# Side-chain replacements in a minibinder against a TetR-family transcriptional regulator

The binder covered a broad, mostly helical surface of a TetR-family transcriptional regulator, where aromatic and aliphatic side chains lay among polar and charged ones. It was a 65-residue design with two helices, the second of which made most of the contact.

Target sequence: MSPKTKFSKEEIVHAAFEIAKEEGFSGITARSVAKRLGCSVAPIYVNFANIDDLTAAVVERVFALSNELTAAQDGEDMFAKIGKASLEFARQYPVLFRELALQPNPYMASYESVEKAMVDAMGGDENMRDWSVEQRKRLFLKLRVFQTGLSAMVATGNIPAWLDEQGAEELLLEVGEELFRLQQMKREEER

Starting binder sequence: MTKEERKKADMEARREFMKVVNEEAEKIANAENGYSRRDKIISIAQLLFLALVLYWILYVVITTN

Folding the sequences together gives this model.
Amino acid sequence: MSPKTKFSKEEIVHAAFEIAKEEGFSGITARSVAKRLGCSVAPIYVNFANIDDLTAAVVERVFALSNELTAAQDGEDMFAKIGKASLEFARQYPVLFRELALQPNPYMASYESVEKAMVDAMGGDENMRDWSVEQRKRLFLKLRVFQTGLSAMVATGNIPAWLDEQGAEELLLEVGEELFRLQQMKREEER
Amino acid sequence: MTKEERKKADMEARREFMKVVNEEAEKIANAENGYSRRDKIISIAQLLFLALVLYWILYVVITTN
Repeated sequence: MSPKTKFSKEEIVHAAFEIAKEEGFSGITARSVAKRLGCSVAPIYVNFANIDDLTAAVVERVFALSNELTAAQDGEDMFAKIGKASLEFARQYPVLFRELALQPNPYMASYESVEKAMVDAMGGDENMRDWSVEQRKRLFLKLRVFQTGLSAMVATGNIPAWLDEQGAEELLLEVGEELFRLQQMKREEER
Repeated sequence: MTKEERKKADMEARREFMKVVNEEAEKIANAENGYSRRDKIISIAQLLFLALVLYWILYVVITTN
């Protein structure tokens, strides 16, 4: 039986994705991918000029998978499905989740710019137009902290035994709604 | 505000948010700071993951009213 010696871009990206799923993006090397495929490094370099191009293709695959997870969720509300999909991502791909969500990033100024853009976008909403910048920033932070913290507990399996998968999804959506309503009630009481 | 005016404003807010995300990703890609290309790719992925989470938050805010 002859070993397979020709591989498509998709087969190489899939092998690299499986490595990243197990070890993180730093595990992607010409040697590790070749070992996974049972080939020399040559087919990899026929398809990709360098390993960084392959790593970028794997990143694209990860976000395509996120979209697929969202589409697979029950319900008609697209963005509730995104919330559920974020928990499912953390459950199925805990190593990727830790690398994407829980590692230091040297570009914190870019994070601050993106965060500010979100806070500004929230201020365009009719019901938040009268909110101060600080009120919007605090709501955003509460929502982000809860989502990230719950996802981290799911990713590590460090979650109470009484909270099953569906319960965690319901909790995420419930807390999001409760935090918004609570902030609205506090503003109405102060008026 | 009419339903159509609100929908247009929401779309514009989303477009402006994504414009900032793309601009910041470009800044990371083009930075001359000694980090490897792989490190920059991963940093951009991390920024995009943050943006996805923030996009979910924006939707919750818009739809719970």

All structures and effects on binding were computed from predicted interfaces rather than measured. Each mutant was built from and compared with the parent sequence, meaning the best design up to that point.

## 1. Gln46 to Leu

Changing Gln46 to Leu in the binder's second helix was predicted to impair binding severely, and the replacement was dropped. Glutamine had hydrogen-bonded to target Asn105, the Glu99 backbone and, through its own backbone, Tyr111. Leucine kept only the contact with target Leu100, suggesting that this site needed a hydrogen-bond donor.

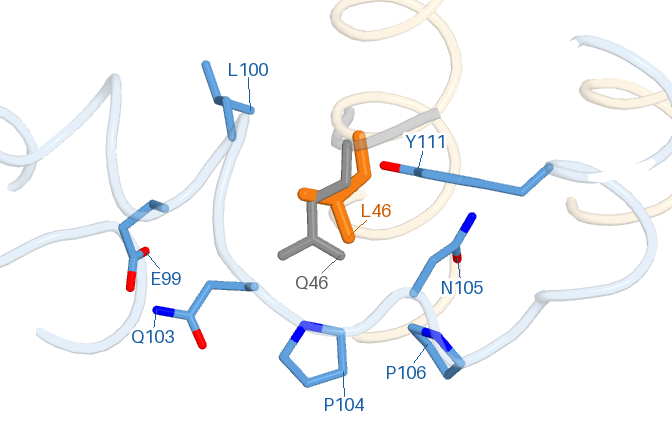
Binder Gln46 to Leu near target Glu99, Leu100 and Asn105, with the old side chain gray, the new one orange and target residues blue. In every panel, a dashed line is a polar contact in that particular model; the description keeps to bonds found in a majority of the models.

## 2. Val61 to Leu

Val61 to Leu, late in the second helix, was predicted to be neutral and was not retained. Leucine still touched target Phe180 but exchanged Met128 for Leu139 and Leu143, apparently an even trade of hydrophobic partners.

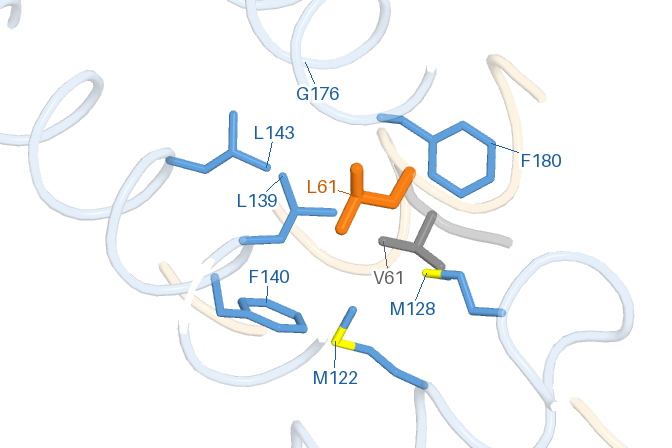
Binder Val61 to Leu among target Met128, Leu139, Leu143 and Phe180.

## 3. Gln46 to Lys

The Gln46 to Lys mutant scored about level with the parent sequence, which was kept. Lysine gave up glutamine's hydrogen bonds but lay against target Leu100 and Asn105 and bonded to the Pro104 backbone. Its ability to donate a hydrogen bond may explain why it fared better than leucine.

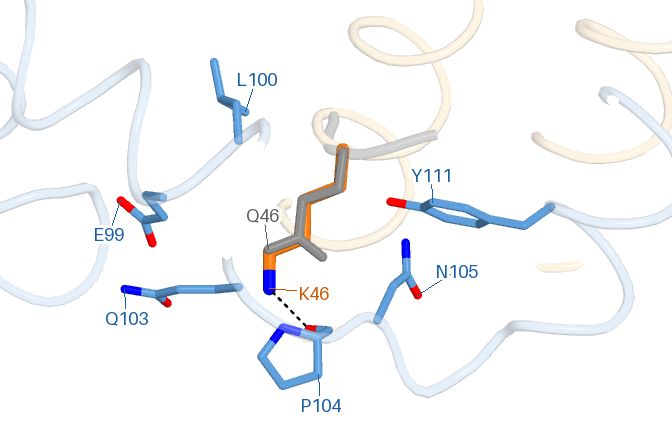
Binder Gln46 to Lys beside target Leu100, Pro104 and Asn105.

## 4. Asp10 to Arg

With Asp10 to Arg in the first helix, predicted affinity increased, and this mutant became the parent sequence. Aspartate had sat near the like charge of target Asp125, whereas arginine rested against target Phe79. Relief of repulsion and the new packing probably outweighed the loss of a salt bridge between binder Arg6 and target Glu126.

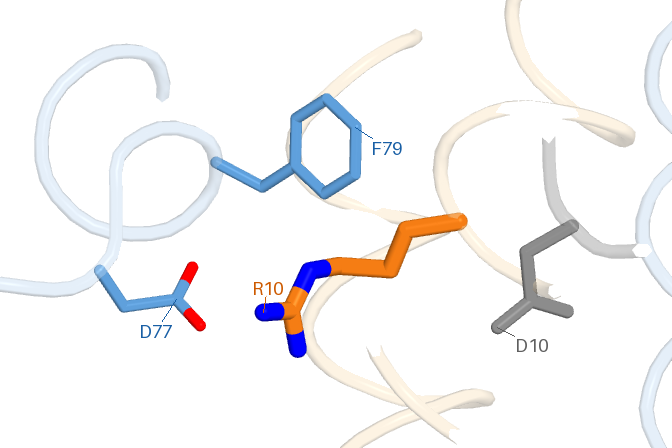
Binder Asp10 to Arg with target Asp77 and Phe79.

## 5. Asn33 to Asp, Leu52 to Phe and Tyr55 to Thr

This mutant combined Asn33 to Asp in the connecting loop with Leu52 to Phe and Tyr55 to Thr in the second helix. The modelled interface improved, and all three were carried forward. Binder Leu52 had touched target Phe63 and Ile82, while the larger phenylalanine reached Ser66, Ile82, Ala85 and Ser86. Binder Asp33 preserved the hydrogen bond to target Tyr107 and added packing there, and binder Thr55 remained against target Phe79 and Ile82. Fuller packing may have helped, but no single replacement could be credited.

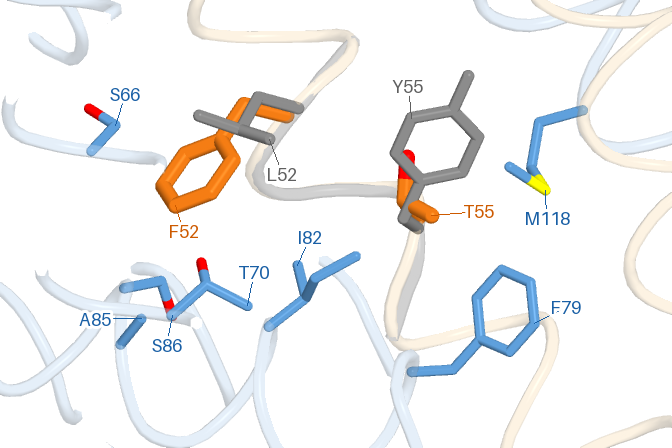
Binder Leu52 to Phe and Tyr55 to Thr near target Ser66, Phe79, Ile82, Ala85 and Ser86.

## 6. Gln46 to Lys

In the updated parent sequence, Gln46 to Lys left predicted affinity essentially unchanged and was not adopted. Lysine lay along target Glu99, Leu100 and Asn105, and its bond to the Pro104 backbone again seemed to compensate for those that glutamine had made.

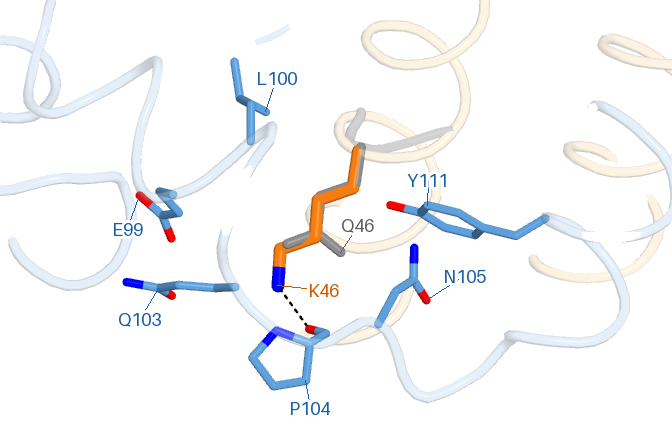
Binder Gln46 to Lys alongside target Glu99, Leu100, Pro104 and Asn105.

## 7. Phe49 to Ile

Phe49 to Ile, midway along the second helix, scored about the same as the parent sequence and was set aside. The ring had nestled among target Phe63, Phe89, Phe97, Leu100 and Ala101, whereas isoleucine reached only Phe63. The side chain remained hydrophobic, but the contacts did not explain why losing so much packing cost so little.

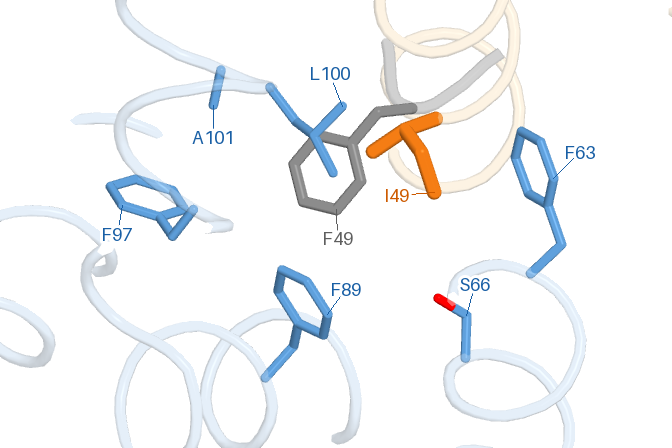
Binder Phe49 to Ile among target Phe63, Phe89, Phe97, Leu100 and Ala101.

## 8. Ile62 to Tyr

Ile62 to Tyr, at the end of the second helix, was predicted to be beneficial and entered the parent sequence. Isoleucine had touched only target Asp125. Tyrosine covered both Gly124 and Asp125 and hydrogen-bonded to the target backbone at Ala121, Gly124 and Asp125. The ring's broader contact with this loop, the hydrogen bonds, or both could have accounted for the gain.

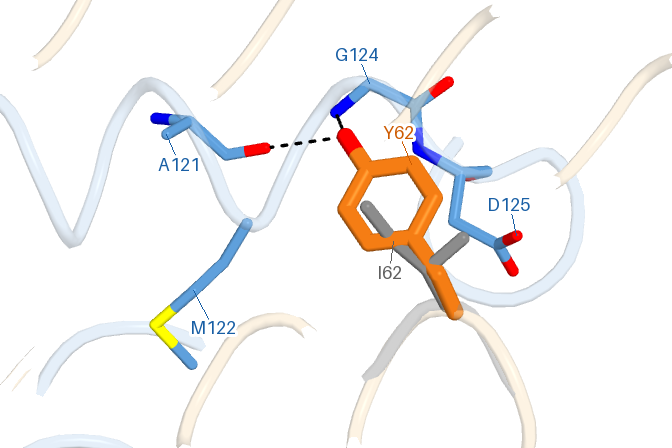
Binder Ile62 to Tyr beside target Ala121, Gly124 and Asp125.

## 9. Glu24 to Ala

Glu24 to Ala in the first helix had little effect on predicted binding, so the parent sequence stood. Glutamate had hydrogen-bonded to target Ser110 and Ser113, which alanine only grazed. Those bonds presumably contributed little, perhaps because water could satisfy the serines equally well.

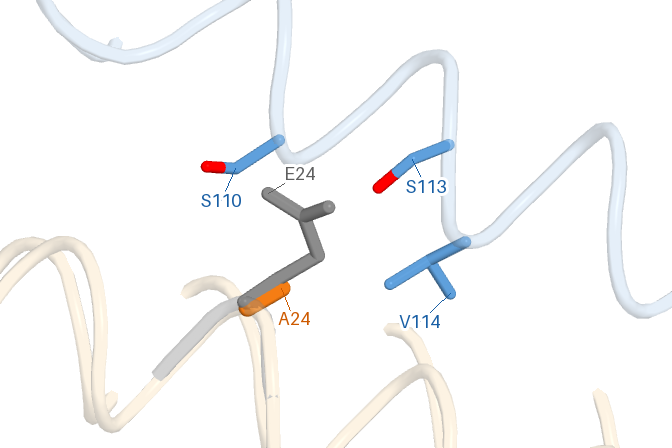
Binder Glu24 to Ala near target Ser110, Ser113 and Val114.

## 10. Arg38 to Lys, Val53 to Glu and Tyr62 to Phe

Together, Arg38 to Lys, Val53 to Glu and Tyr62 to Phe, all in the second helix, were predicted to be neutral, and none was kept. Lysine lost arginine's hydrogen bonds to the target backbone at Phe25 and Ile28. Glutamate traded contact with target Ser86 for a salt bridge to Arg144. Phenylalanine still covered target Gly124 and Asp125 without hydrogen bonding. The ring might therefore suffice at binder position 62, although gains and losses could have cancelled.

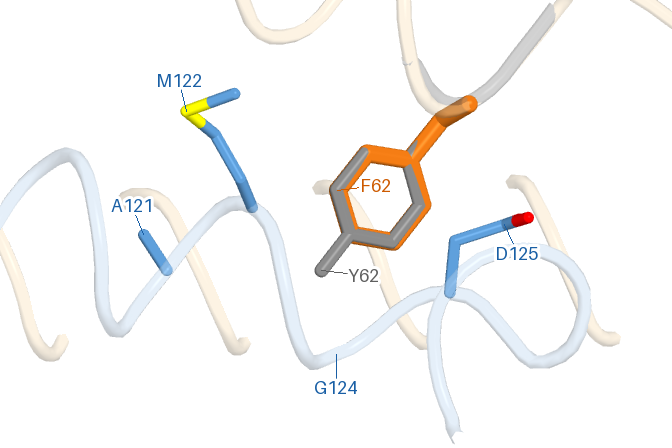
Binder Tyr62 to Phe with target Ala121, Gly124 and Asp125.

## 11. Phe49 to Glu

With Phe49 to Glu, predicted affinity decreased sharply, and the mutant was discarded. Glutamate hydrogen-bonded to target Thr148 but lost the ring's contacts with the cluster around target Phe63, Phe89 and Phe97. Since isoleucine had been tolerated, the likely cause was the introduction of charge into a nonpolar site, more than removal of the ring.

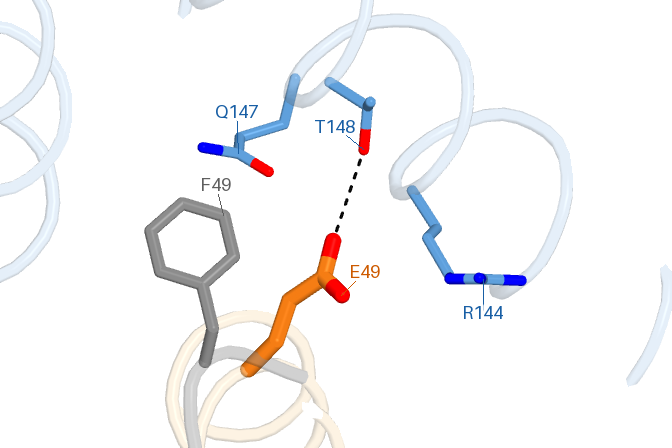
Binder Phe49 to Glu near target Arg144, Gln147 and Thr148, with the old binder superimposed on the new pose.

## 12. Thr55 to Asp

The Thr55 to Asp mutant scored on a par with the parent sequence and did not replace it. Both residues touched target Phe79 and Ile82, suggesting that this second-helix position was exposed enough to accommodate a charge.

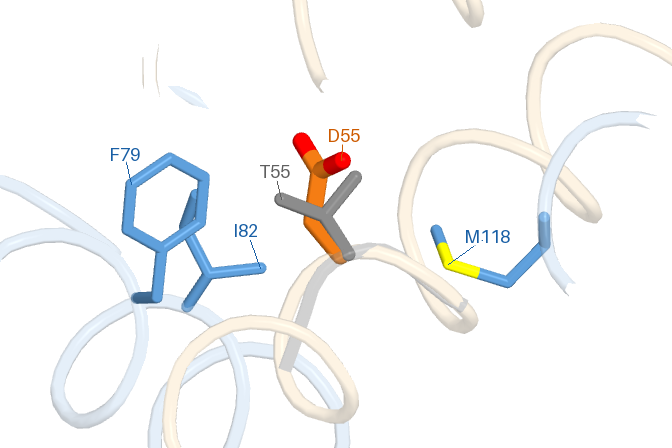
Binder Thr55 to Asp beside target Phe79, Ile82 and Met118.

## 13. Arg6 to Lys, Phe52 to Trp and Val61 to Tyr

A mutant carrying Arg6 to Lys in the first helix, with Phe52 to Trp and Val61 to Tyr in the second, scored below the parent sequence and was rejected. Lysine lost arginine's salt bridge to target Asp125 and found no stable partner. Tryptophan added target Phe89 to the existing contacts. Tyrosine extended beyond target Met122 and Met128 to Asp125 and Phe180, bonding to the Met122 and Asp125 backbones. The lost salt bridge or crowding by larger rings may have been responsible, but their effects could not be separated.

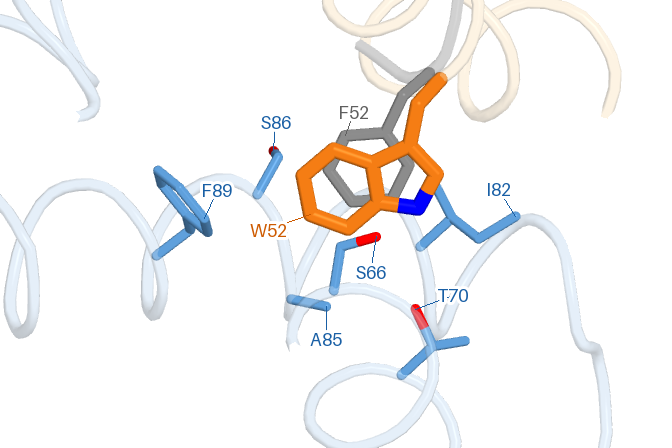
Binder Phe52 to Trp among target Ser66, Ile82, Ala85, Ser86 and Phe89.

## 14. Ala45 to Trp

After Ala45 to Trp in the second helix, the modelled interface deteriorated greatly, and alanine was retained. Alanine had touched target Val59, while tryptophan also met Val62, Phe63, Phe89 and Leu100. Nearby, binder Arg37 lost its hydrogen bond to target Asn50, and binder Arg37 and Ile41 both lost contact with target Asp52. The bulky ring probably displaced the start of the helix.

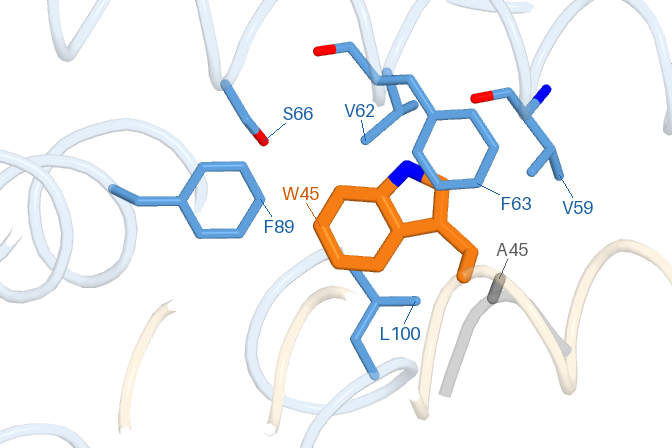
Binder Ala45 to Trp near target Val59, Val62, Phe63, Phe89 and Leu100.

## 15. Leu48 to Phe, Leu50 to Phe and Val60 to Ile

Combining Leu48 to Phe, Leu50 to Phe and Val60 to Ile in the second helix made no appreciable difference to predicted binding, and the parent sequence remained. Binder position 48 still touched target Phe63, and position 50 added target Arg144 to Tyr111 and Val114. Position 60 kept target Gly176 while exchanging Leu143 for Leu173 and Glu177. The extra hydrophobic bulk appeared to fit without net benefit.

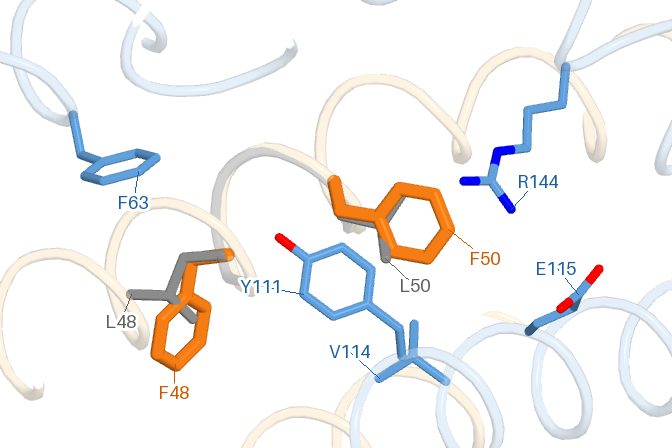
Binder Leu48 to Phe and Leu50 to Phe with target Phe63, Tyr111, Val114 and Arg144.

## Final design and preferences of the target

The best design overall was mutant 8, which scored far above the start. It carried Asp10 to Arg, Asn33 to Asp, Leu52 to Phe, Tyr55 to Thr and Ile62 to Tyr.

Final binder sequence: MTKEERKKARMEARREFMKVVNEEAEKIANAEDGYSRRDKIISIAQLLFLAFVLTWILYVVYTTN

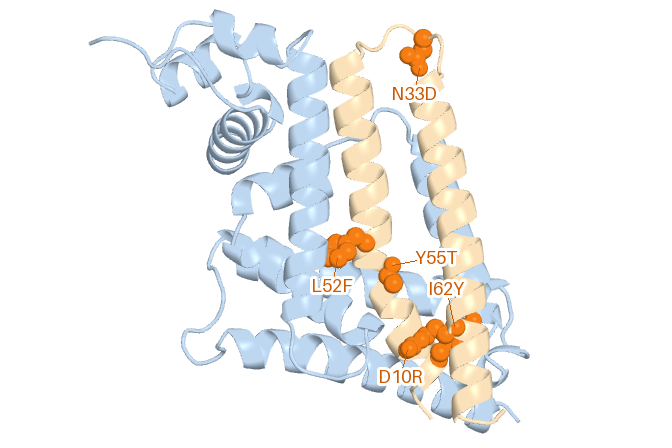
The final complex, with the target pale blue, the binder pale orange and side chains that differ from the start shown as orange spheres.

The predictions favored a largely hydrophobic second helix as the core of the interface. Along it, they preferred a small residue at binder position 45 against target Val59, a hydrogen-bond donor such as Gln or Lys at 46, and a nonpolar residue such as Phe or Ile at 49. Binder Leu47, Leu54, Trp56 and Ile57 also packed extensively but were never varied.

Elsewhere on the binder, the predictions favored Arg over Asp at position 10, Tyr or possibly Phe at 62, and Asp33, Phe52 and Thr55 as a set. They argued against Leu at 46, an acidic side chain at 49, a bulky ring at 45, and the combination of Lys6, Trp52 and Tyr61, even where such replacements added contacts.